# Fitting a minibinder to a 2'-5' RNA ligase family protein

An exposed strand edge offers backbone hydrogen bonds, but a partner must also suit the side chains around it. On this 2'-5' RNA ligase family protein from Brachybacterium, those include both greasy and charged groups, so a binder has to cover the former without stranding the latter. All structures and binding outcomes here are computed, not measured.

Target sequence: MHLTLQDAPSAEATIRRVQESLAEVDAVRPVPVQGLHLTMAGVGFTDEVAAGQLHEVSQQVFARAEAIESTPLVLDSMLIASEAVMFCAREESWLEELLTIQREAVDQVVGRREWGPFHPHVSIAYADAMTAVDEVRDALEDHVAVLEPVEIERPVLTLMRLGRDRNVYEWDVVRELSLSR

Starting minibinder: MSEVEKLKEMAKKRGLKVMFPEEPDEDIEQTLEILFQRKDGKLYETIYLYQYRDGKWVLIGKAEKEL

Folding the sequences together gives this model.
Amino acid sequence: MHLTLQDAPSAEATIRRVQESLAEVDAVRPVPVQGLHLTMAGVGFTDEVAAGQLHEVSQQVFARAEAIESTPLVLDSMLIASEAVMFCAREESWLEELLTIQREAVDQVVGRREWGPFHPHVSIAYADAMTAVDEVRDALEDHVAVLEPVEIERPVLTLMRLGRDRNVYEWDVVRELSLSR
Amino acid sequence: MSEVEKLKEMAKKRGLKVMFPEEPDEDIEQTLEILFQRKDGKLYETIYLYQYRDGKWVLIGKAEKEL
């Protein structure tokens, strides 16, 4: 399950400017606007989770998520890793609550998992592991010197089926819930 | 060039203060990350060095500067 962006032209414009600065860096692939997302709890692959289990997880999560009142999702830091360039989200209690709802539903319906630490982020580009983070950092000098926060006022809880092609993200939206009022 | 030497070189290039909370291991899998964040209204650049130890990524080195 993910948070997706709805009606976020200012955020999209800022992200596009950062992505344009990366055009000169080999093997860095920008994430298209329709592919931008914040990953939360994964349910599983379609060959690992029965359709009835997916439906039950969805029903529990979206029913409980109706009570969540979000604030704008604020992306106020940037992380450059060997595999990706990402904006990191500010901690918010509603975001932690929404994650708890999702993890509980998956644990109950599909089975207990080892849940890792939650580091909410939006990947804006993927990189070959051979790309030097120093090269990316130099390309982004003008952006990181200011580091303007990116605000997403209308986060959308989205259950989606993701493609396995890491170079081009394609997905089908199964269910959505706008968290803004 | 090892990621330890890359950290030192990047830190020297940008005037960052380097720390090694853990002793670096010469010949294991490792990676670098660069974080830009605001703390108390001030902007920081932090470079992290991680090494893969016993199935986990462990923070080994750090370099940081207020921009």

The binder's second strand pairs with the target's Met78 and Ile80, while its helix faces Asp134 and Asp138. Below, residues numbered above 67 are the target's, and the rest are the binder's unless stated. Each mutant is built on the current lead, which changes only when a mutant outperforms it.

## The paired strand and the charges beside it

If phenylalanine were put in place of Leu32, and methionine in place of both Ile34 and Phe36, predicted binding would be compromised. The backbone pairing survives, and Phe32 rests against the target's Val133. Met36, however, trades the ring's contacts with Arg137 and Leu147 for Met78 and Ile80. That may be the cost, though the mutations are not separated.

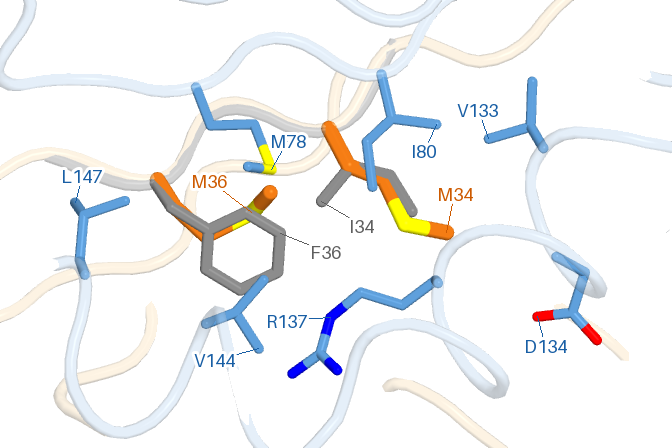
Methionine in place of Phe36 and Ile34 near Met78, Ile80, Val133, Arg137, Val144 and Leu147, with old side chains gray, new ones orange and target residues blue. The close-ups each come from a single predicted structure, whose polar contacts are dashed; the description keeps to bonds found in a majority of the models.

With leucine in place of Arg14, the binder is predicted to bind much as before. Salt bridges to the target's Asp134 and Asp138 disappear, but so does a close approach to the like-charged Arg137. Attraction and repulsion may roughly cancel here.

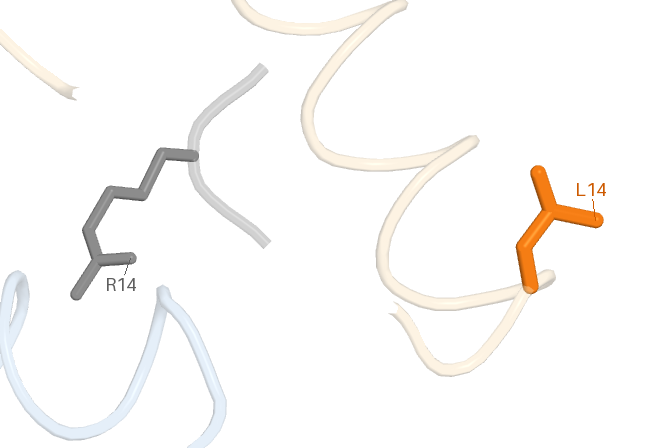
Leucine in place of Arg14, with the old binder overlaid on the new pose and no target residue close enough to draw.

For tryptophan in place of Glu45, the model expects binding to fall sharply. Glutamate forms a salt bridge with the target's Arg137, whereas tryptophan only lies against Arg137 and Glu141. The binder repositions, and Phe36, Arg38 and Leu43 each lose a contact. Lost charge pairing and added bulk are both plausible causes.

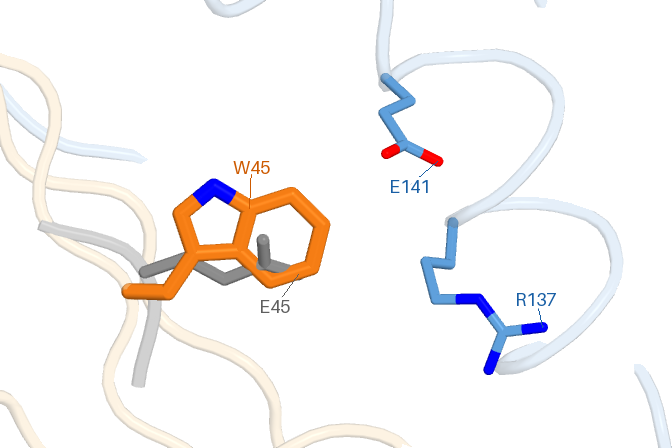
Tryptophan in place of Glu45, beside the target's Arg137 and Glu141.

If valine stood in place of Met10, histidine in place of Arg14 and aspartate in place of Glu33, computed binding would be about the same. Both helix positions let go of the target, and the shorter Asp33 keeps Ala81 but not Leu79. Met19 picks up Ala127. The surrendered contacts seem dispensable, and the starting design remains the lead.

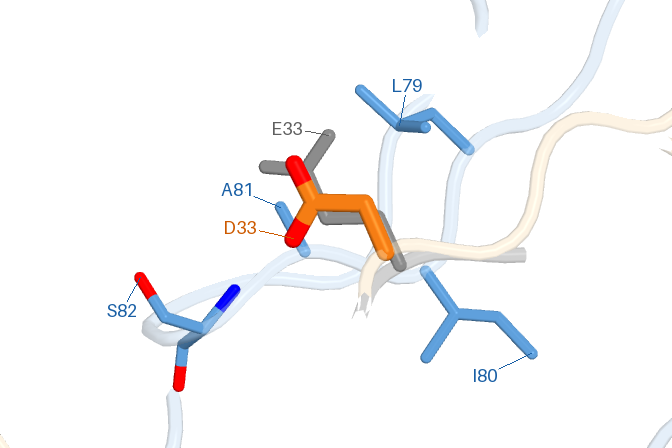
Aspartate in place of Glu33, beside the target's Leu79, Ile80, Ala81 and Ser82.

## The margins of the interface

With glutamate in place of Gln51, the binder is predicted to bind more avidly. Neither side chain, on the third strand, holds a lasting contact with the target, so direct contacts do not explain the gain. This mutant becomes the current lead. In its modelled complex, Arg14 is disengaged and the binder's first strand lies along the target near Thr131.

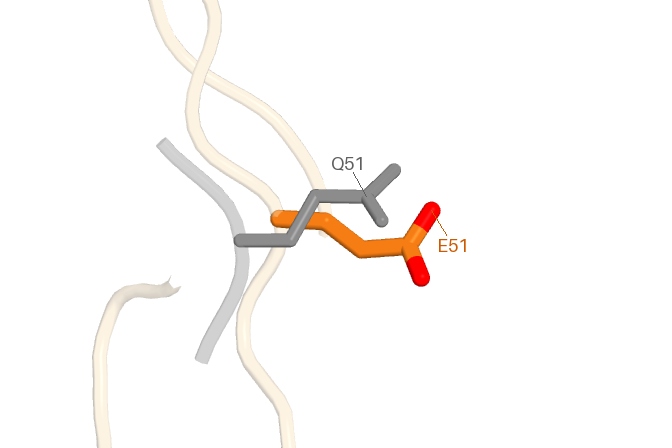
Glutamate in place of Gln51, with no target residue close enough to draw.

For tyrosine in place of Arg14, isoleucine in place of Leu32 and lysine in place of Val58, the model expects binding to fall. Positions 14 and 58 are free of the target before and after, and position 32 still meets Val133. The contacts leave this decline unexplained.

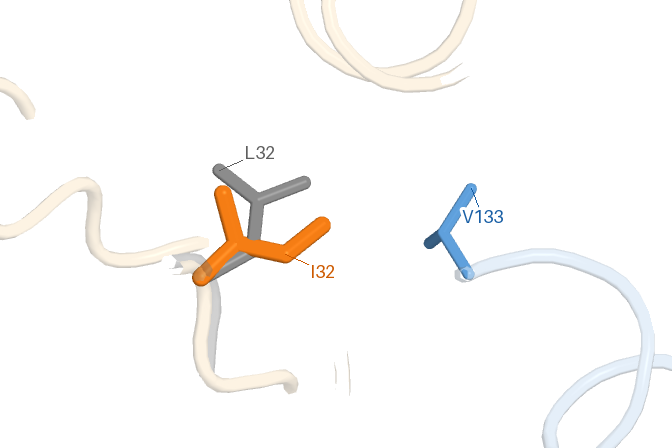
Isoleucine in place of Leu32, beside the target's Val133.

If leucine were put in place of Phe20, and tyrosine in place of both Phe36 and Glu45, binding would be expected to suffer. Loop residue 20 loses its backbone hydrogen bond to the target's Ser82 and its contact with Met130. Neither tyrosine engages Arg137, which loses both its salt bridge and its aromatic neighbour. Any of these losses could contribute.

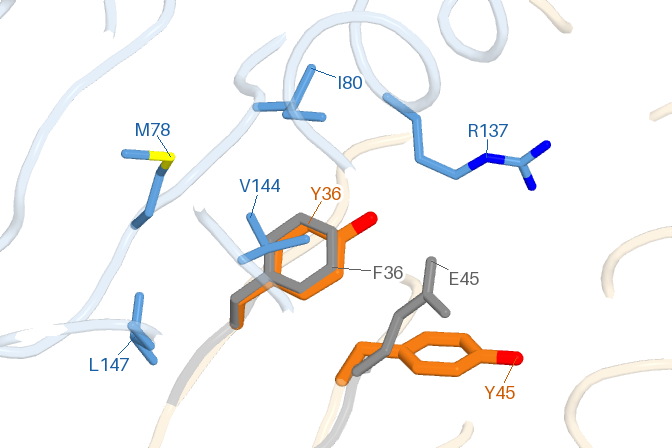
Tyrosine in place of Phe36 and Glu45, with the target's Met78, Ile80, Arg137, Val144 and Leu147.

With leucine in place of both Lys12 and Lys17, and alanine in place of Pro21, the binder is predicted to bind less avidly. Leu12 cannot keep lysine's salt bridge to the target's Asp134. Position 17 swaps contact with Met130 for a backbone hydrogen bond to Val133, and Ala21 touches Asp128 but no longer Ala129. The new bonding apparently does not repay the losses.

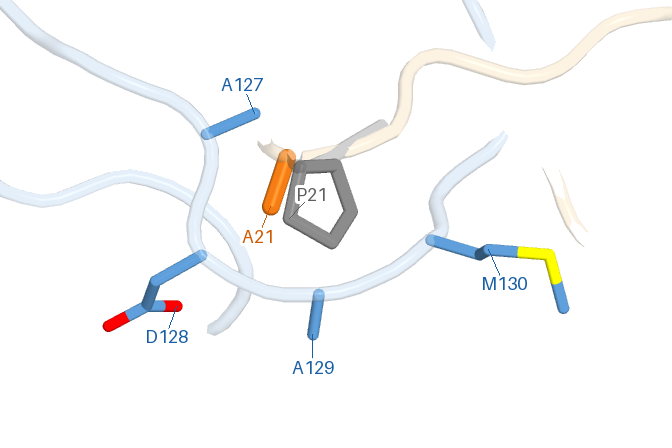
Alanine in place of Pro21, beside the target's Ala127, Asp128, Ala129 and Met130.

For glycine in place of Ala11, the model expects binding to drop. Alanine's methyl group sits against the target's Val133, and glycine has nothing to put there. Glycine also tends to loosen helices, which may add to the penalty.

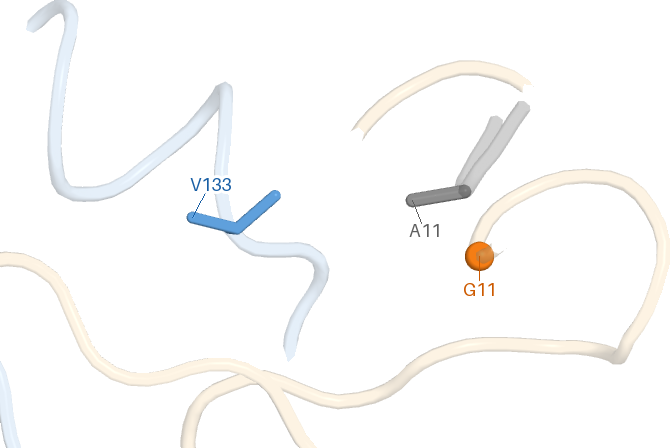
Glycine in place of Ala11, beside the target's Val133.

If tyrosine stood in place of Arg14, isoleucine in place of Pro21 and methionine in place of Glu33, predicted binding would be badly compromised. Met33 reaches the target's Leu79 as well as Ala81, but Ile21 leaves Asp128 and Ala129 and only grazes Glu83. Tyr14 stays unengaged, and the binder sits differently. Losing proline's hold on the loop shape is one possible cause.

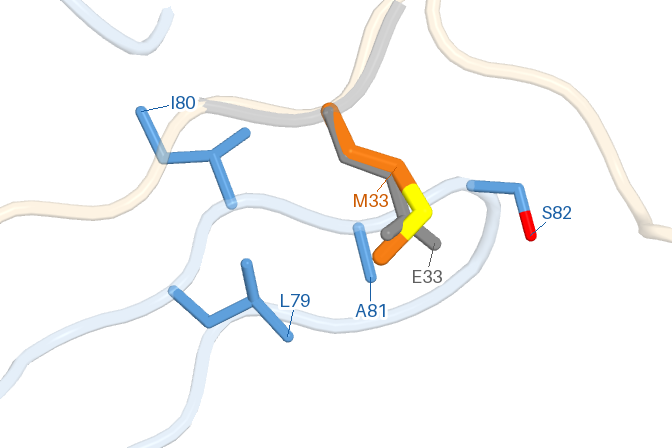
Methionine in place of Glu33, beside the target's Leu79, Ile80, Ala81 and Ser82.

## The binder's sheet against the target

With lysine in place of Met19, the binder is expected to bind less avidly. Methionine nestles among the target's Val28, Ile80, Val85, Val136 and their neighbours, and its backbone bonds to Thr131. Lysine abandons this site, touching Ala129 and bonding to the backbone of Ser82. A charge is presumably unwelcome in such greasy surroundings.

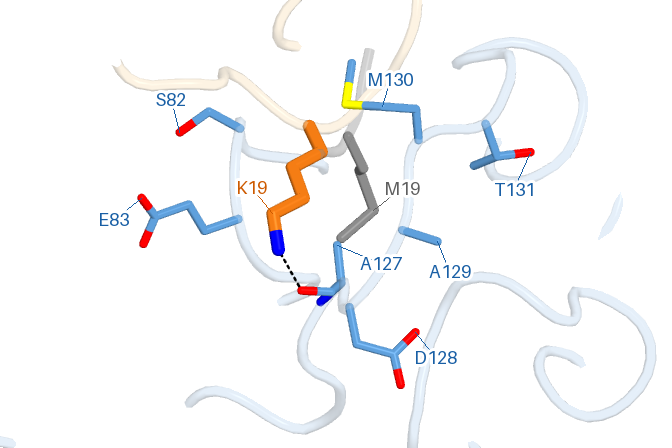
Lysine in place of Met19, near the target's Ser82, Glu83 and Ala127 through Thr131.

For methionine in place of Glu33, tyrosine in place of Phe36 and leucine in place of Glu45, the model expects a steep fall in binding. Met33 adds contact with the target's Leu79, but Tyr36 loses Ile80 and Leu147, and Leu45 cannot pair with Arg137. The binder moves, and Arg38 switches its hydrogen bond from Val146 to Leu147. Extra hydrophobicity seems a poor substitute for the salt bridge.

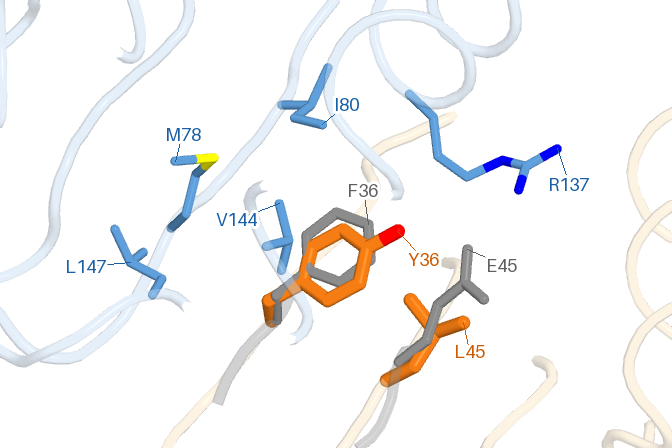
Tyrosine in place of Phe36 and leucine in place of Glu45, with the target's Met78, Ile80, Arg137, Val144 and Leu147.

If leucine were put in place of Val18, threonine in place of Met19 and isoleucine in place of Leu32, predicted binding would improve. Positions 18 and 19 release the target, including their backbone bonds to Thr131, and Ile32 only brushes it. As the binder resettles, Arg14 regains its salt bridges to Asp134 and Asp138, and Glu33 returns to Leu79.

The gain may come from this rearrangement, which shows that Met19's niche is not essential, but no single mutation can be credited. All three are carried forward into the current lead.

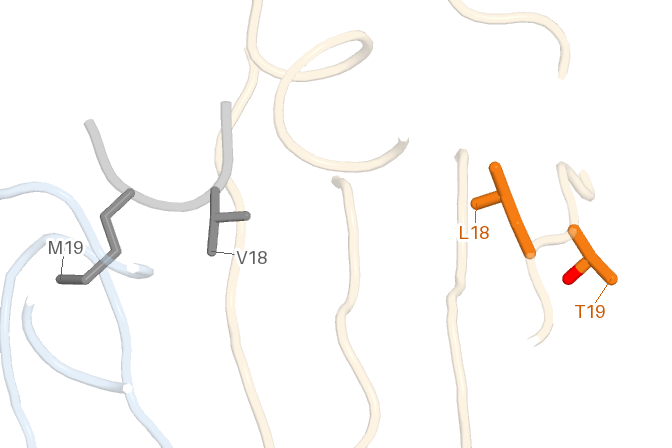
Threonine in place of Met19 and leucine in place of Val18, with the old binder overlaid on the new pose and no target residue close enough to draw.

## Side chains along the paired strand

With leucine in place of Phe36, the binder is predicted to bind less avidly. The ring spans the target's Arg137, Val144 and Leu147, while leucine reaches just Met78 and Val144. Leu43 also slips off Ala145 and Leu147. This lone mutation suggests that the patch needs a broad, flat side chain.

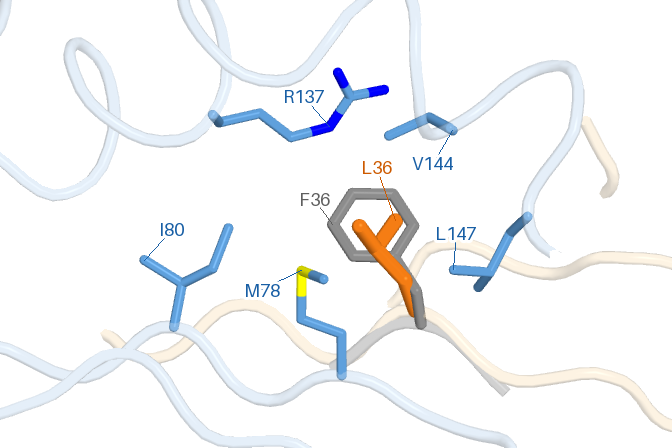
Leucine in place of Phe36, with the target's Met78, Ile80, Arg137, Val144 and Leu147.

For glutamate in place of Lys13, leucine in place of Glu33 and tyrosine in place of Leu35, the model expects binding to fall. Tyr35 gains a hydrogen bond to the target's Ser77, and Leu33 removes a like-charge encounter with Glu83 while losing Leu79. But Glu13 forfeits the salt bridges to Asp134 and Asp138, and Arg14 also releases Asp134. Reversing a charge opposite these acids likely outweighs the gains.

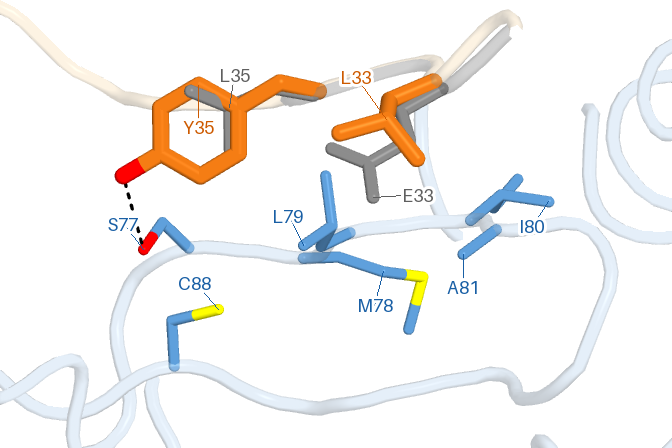
Tyrosine in place of Leu35 and leucine in place of Glu33, near the target's Ser77 through Ala81 and Cys88.

If phenylalanine stood in place of Leu35, leucine in place of Phe36 and asparagine in place of Gln37, modelled binding would be compromised. Phe35 spreads from the target's Leu79 to Ser77, Met78 and Cys88, and Asn37 hydrogen-bonds to Ser77. Leu36 keeps only Met78. A ring next door apparently cannot make up for the one removed.

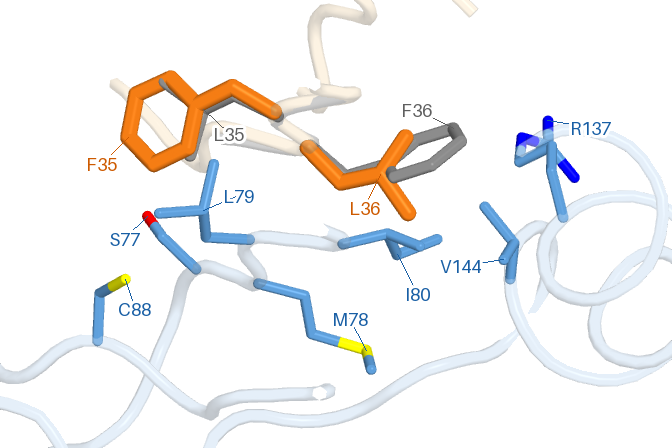
Leucine in place of Phe36 and phenylalanine in place of Leu35, with target residues including Ser77, Met78, Leu79, Cys88, Arg137 and Val144.

With leucine in place of Thr31, tryptophan in place of Ile34 and aspartate in place of Glu45, the binder is predicted to bind far less avidly. Position 31 loses only a glancing touch on the target's Ser82, and Asp45 still pairs with Arg137. Trp34 extends to Asp134, while Lys13 parts from Asp138 and Glu33 from Ala81. Crowding by tryptophan is a plausible but unproven cause.

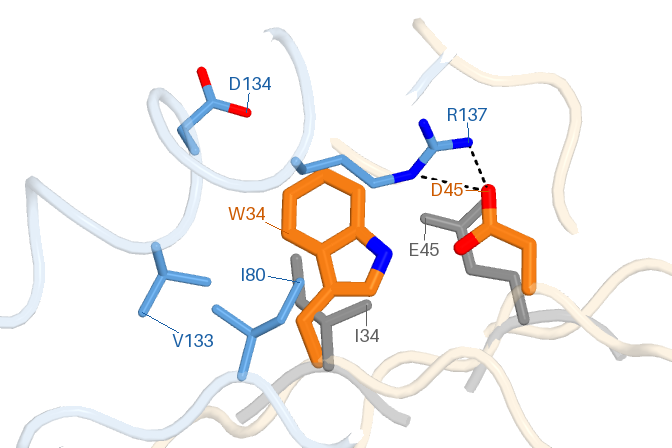
Tryptophan in place of Ile34 and aspartate in place of Glu45, with the target's Ile80, Val133, Asp134 and Arg137.

For leucine in place of Ile34, the model expects binding to fall sharply. Both isomers bond to the backbone of the target's Ile80 and lie against Val133 and Arg137, so the contacts alone do not explain it. Isoleucine's branching near the backbone favors strand geometry and may give a closer fit.

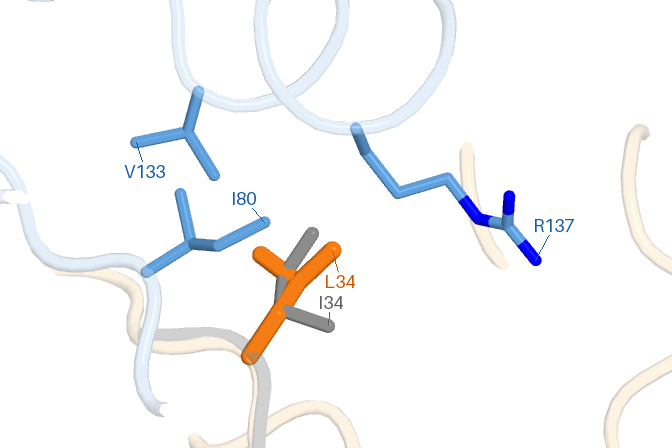
Leucine in place of Ile34, with the target's Ile80, Val133 and Arg137.

## What this target wants from a binder

The best design has leucine in place of Val18, threonine in place of Met19, isoleucine in place of Leu32 and glutamate in place of Gln51. It is predicted to bind far better than the start, with a confidently modelled interface. Its contacts closely resemble the original ones, so the benefit of these mutations is probably indirect.

Final minibinder: MSEVEKLKEMAKKRGLKLTFPEEPDEDIEQTIEILFQRKDGKLYETIYLYEYRDGKWVLIGKAEKEL

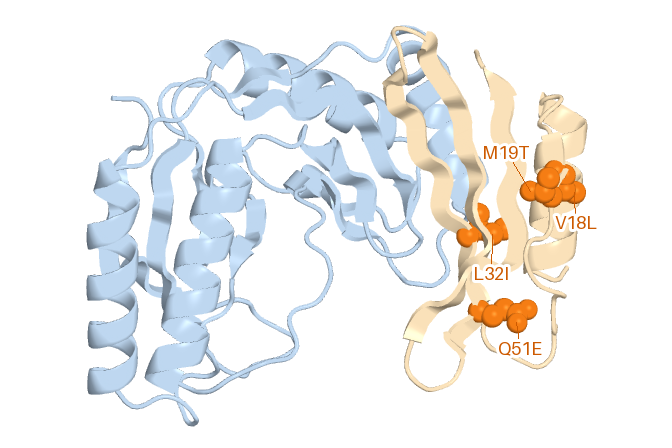
The final complex, with the target pale blue, the binder pale orange and the side chains that differ from the start as orange spheres.

The predictions favor a strand that pairs with the target's Met78 and Ile80, carrying branched isoleucine at 34 against Val133 and phenylalanine at 36 across Arg137, Val144 and Leu147. They favor glutamate at 45 to answer Arg137, and a positive side chain at 13 facing Asp134 and Asp138. Arg14 joins that charge pairing, although it is replaceable in the starting design. Leu35 on Leu79, Arg38 bonded to Val146, and Leu43 on Ala145 and Leu147 complete the interface.

The predictions argue against uncharged side chains at 45, leucine or bulkier residues at 34, loss of the phenylalanine at 36, an acid at 13, glycine at 11 and lysine at 19. Extra contacts at 33, 35 or 37 do not rescue the mutants that disturb the core positions.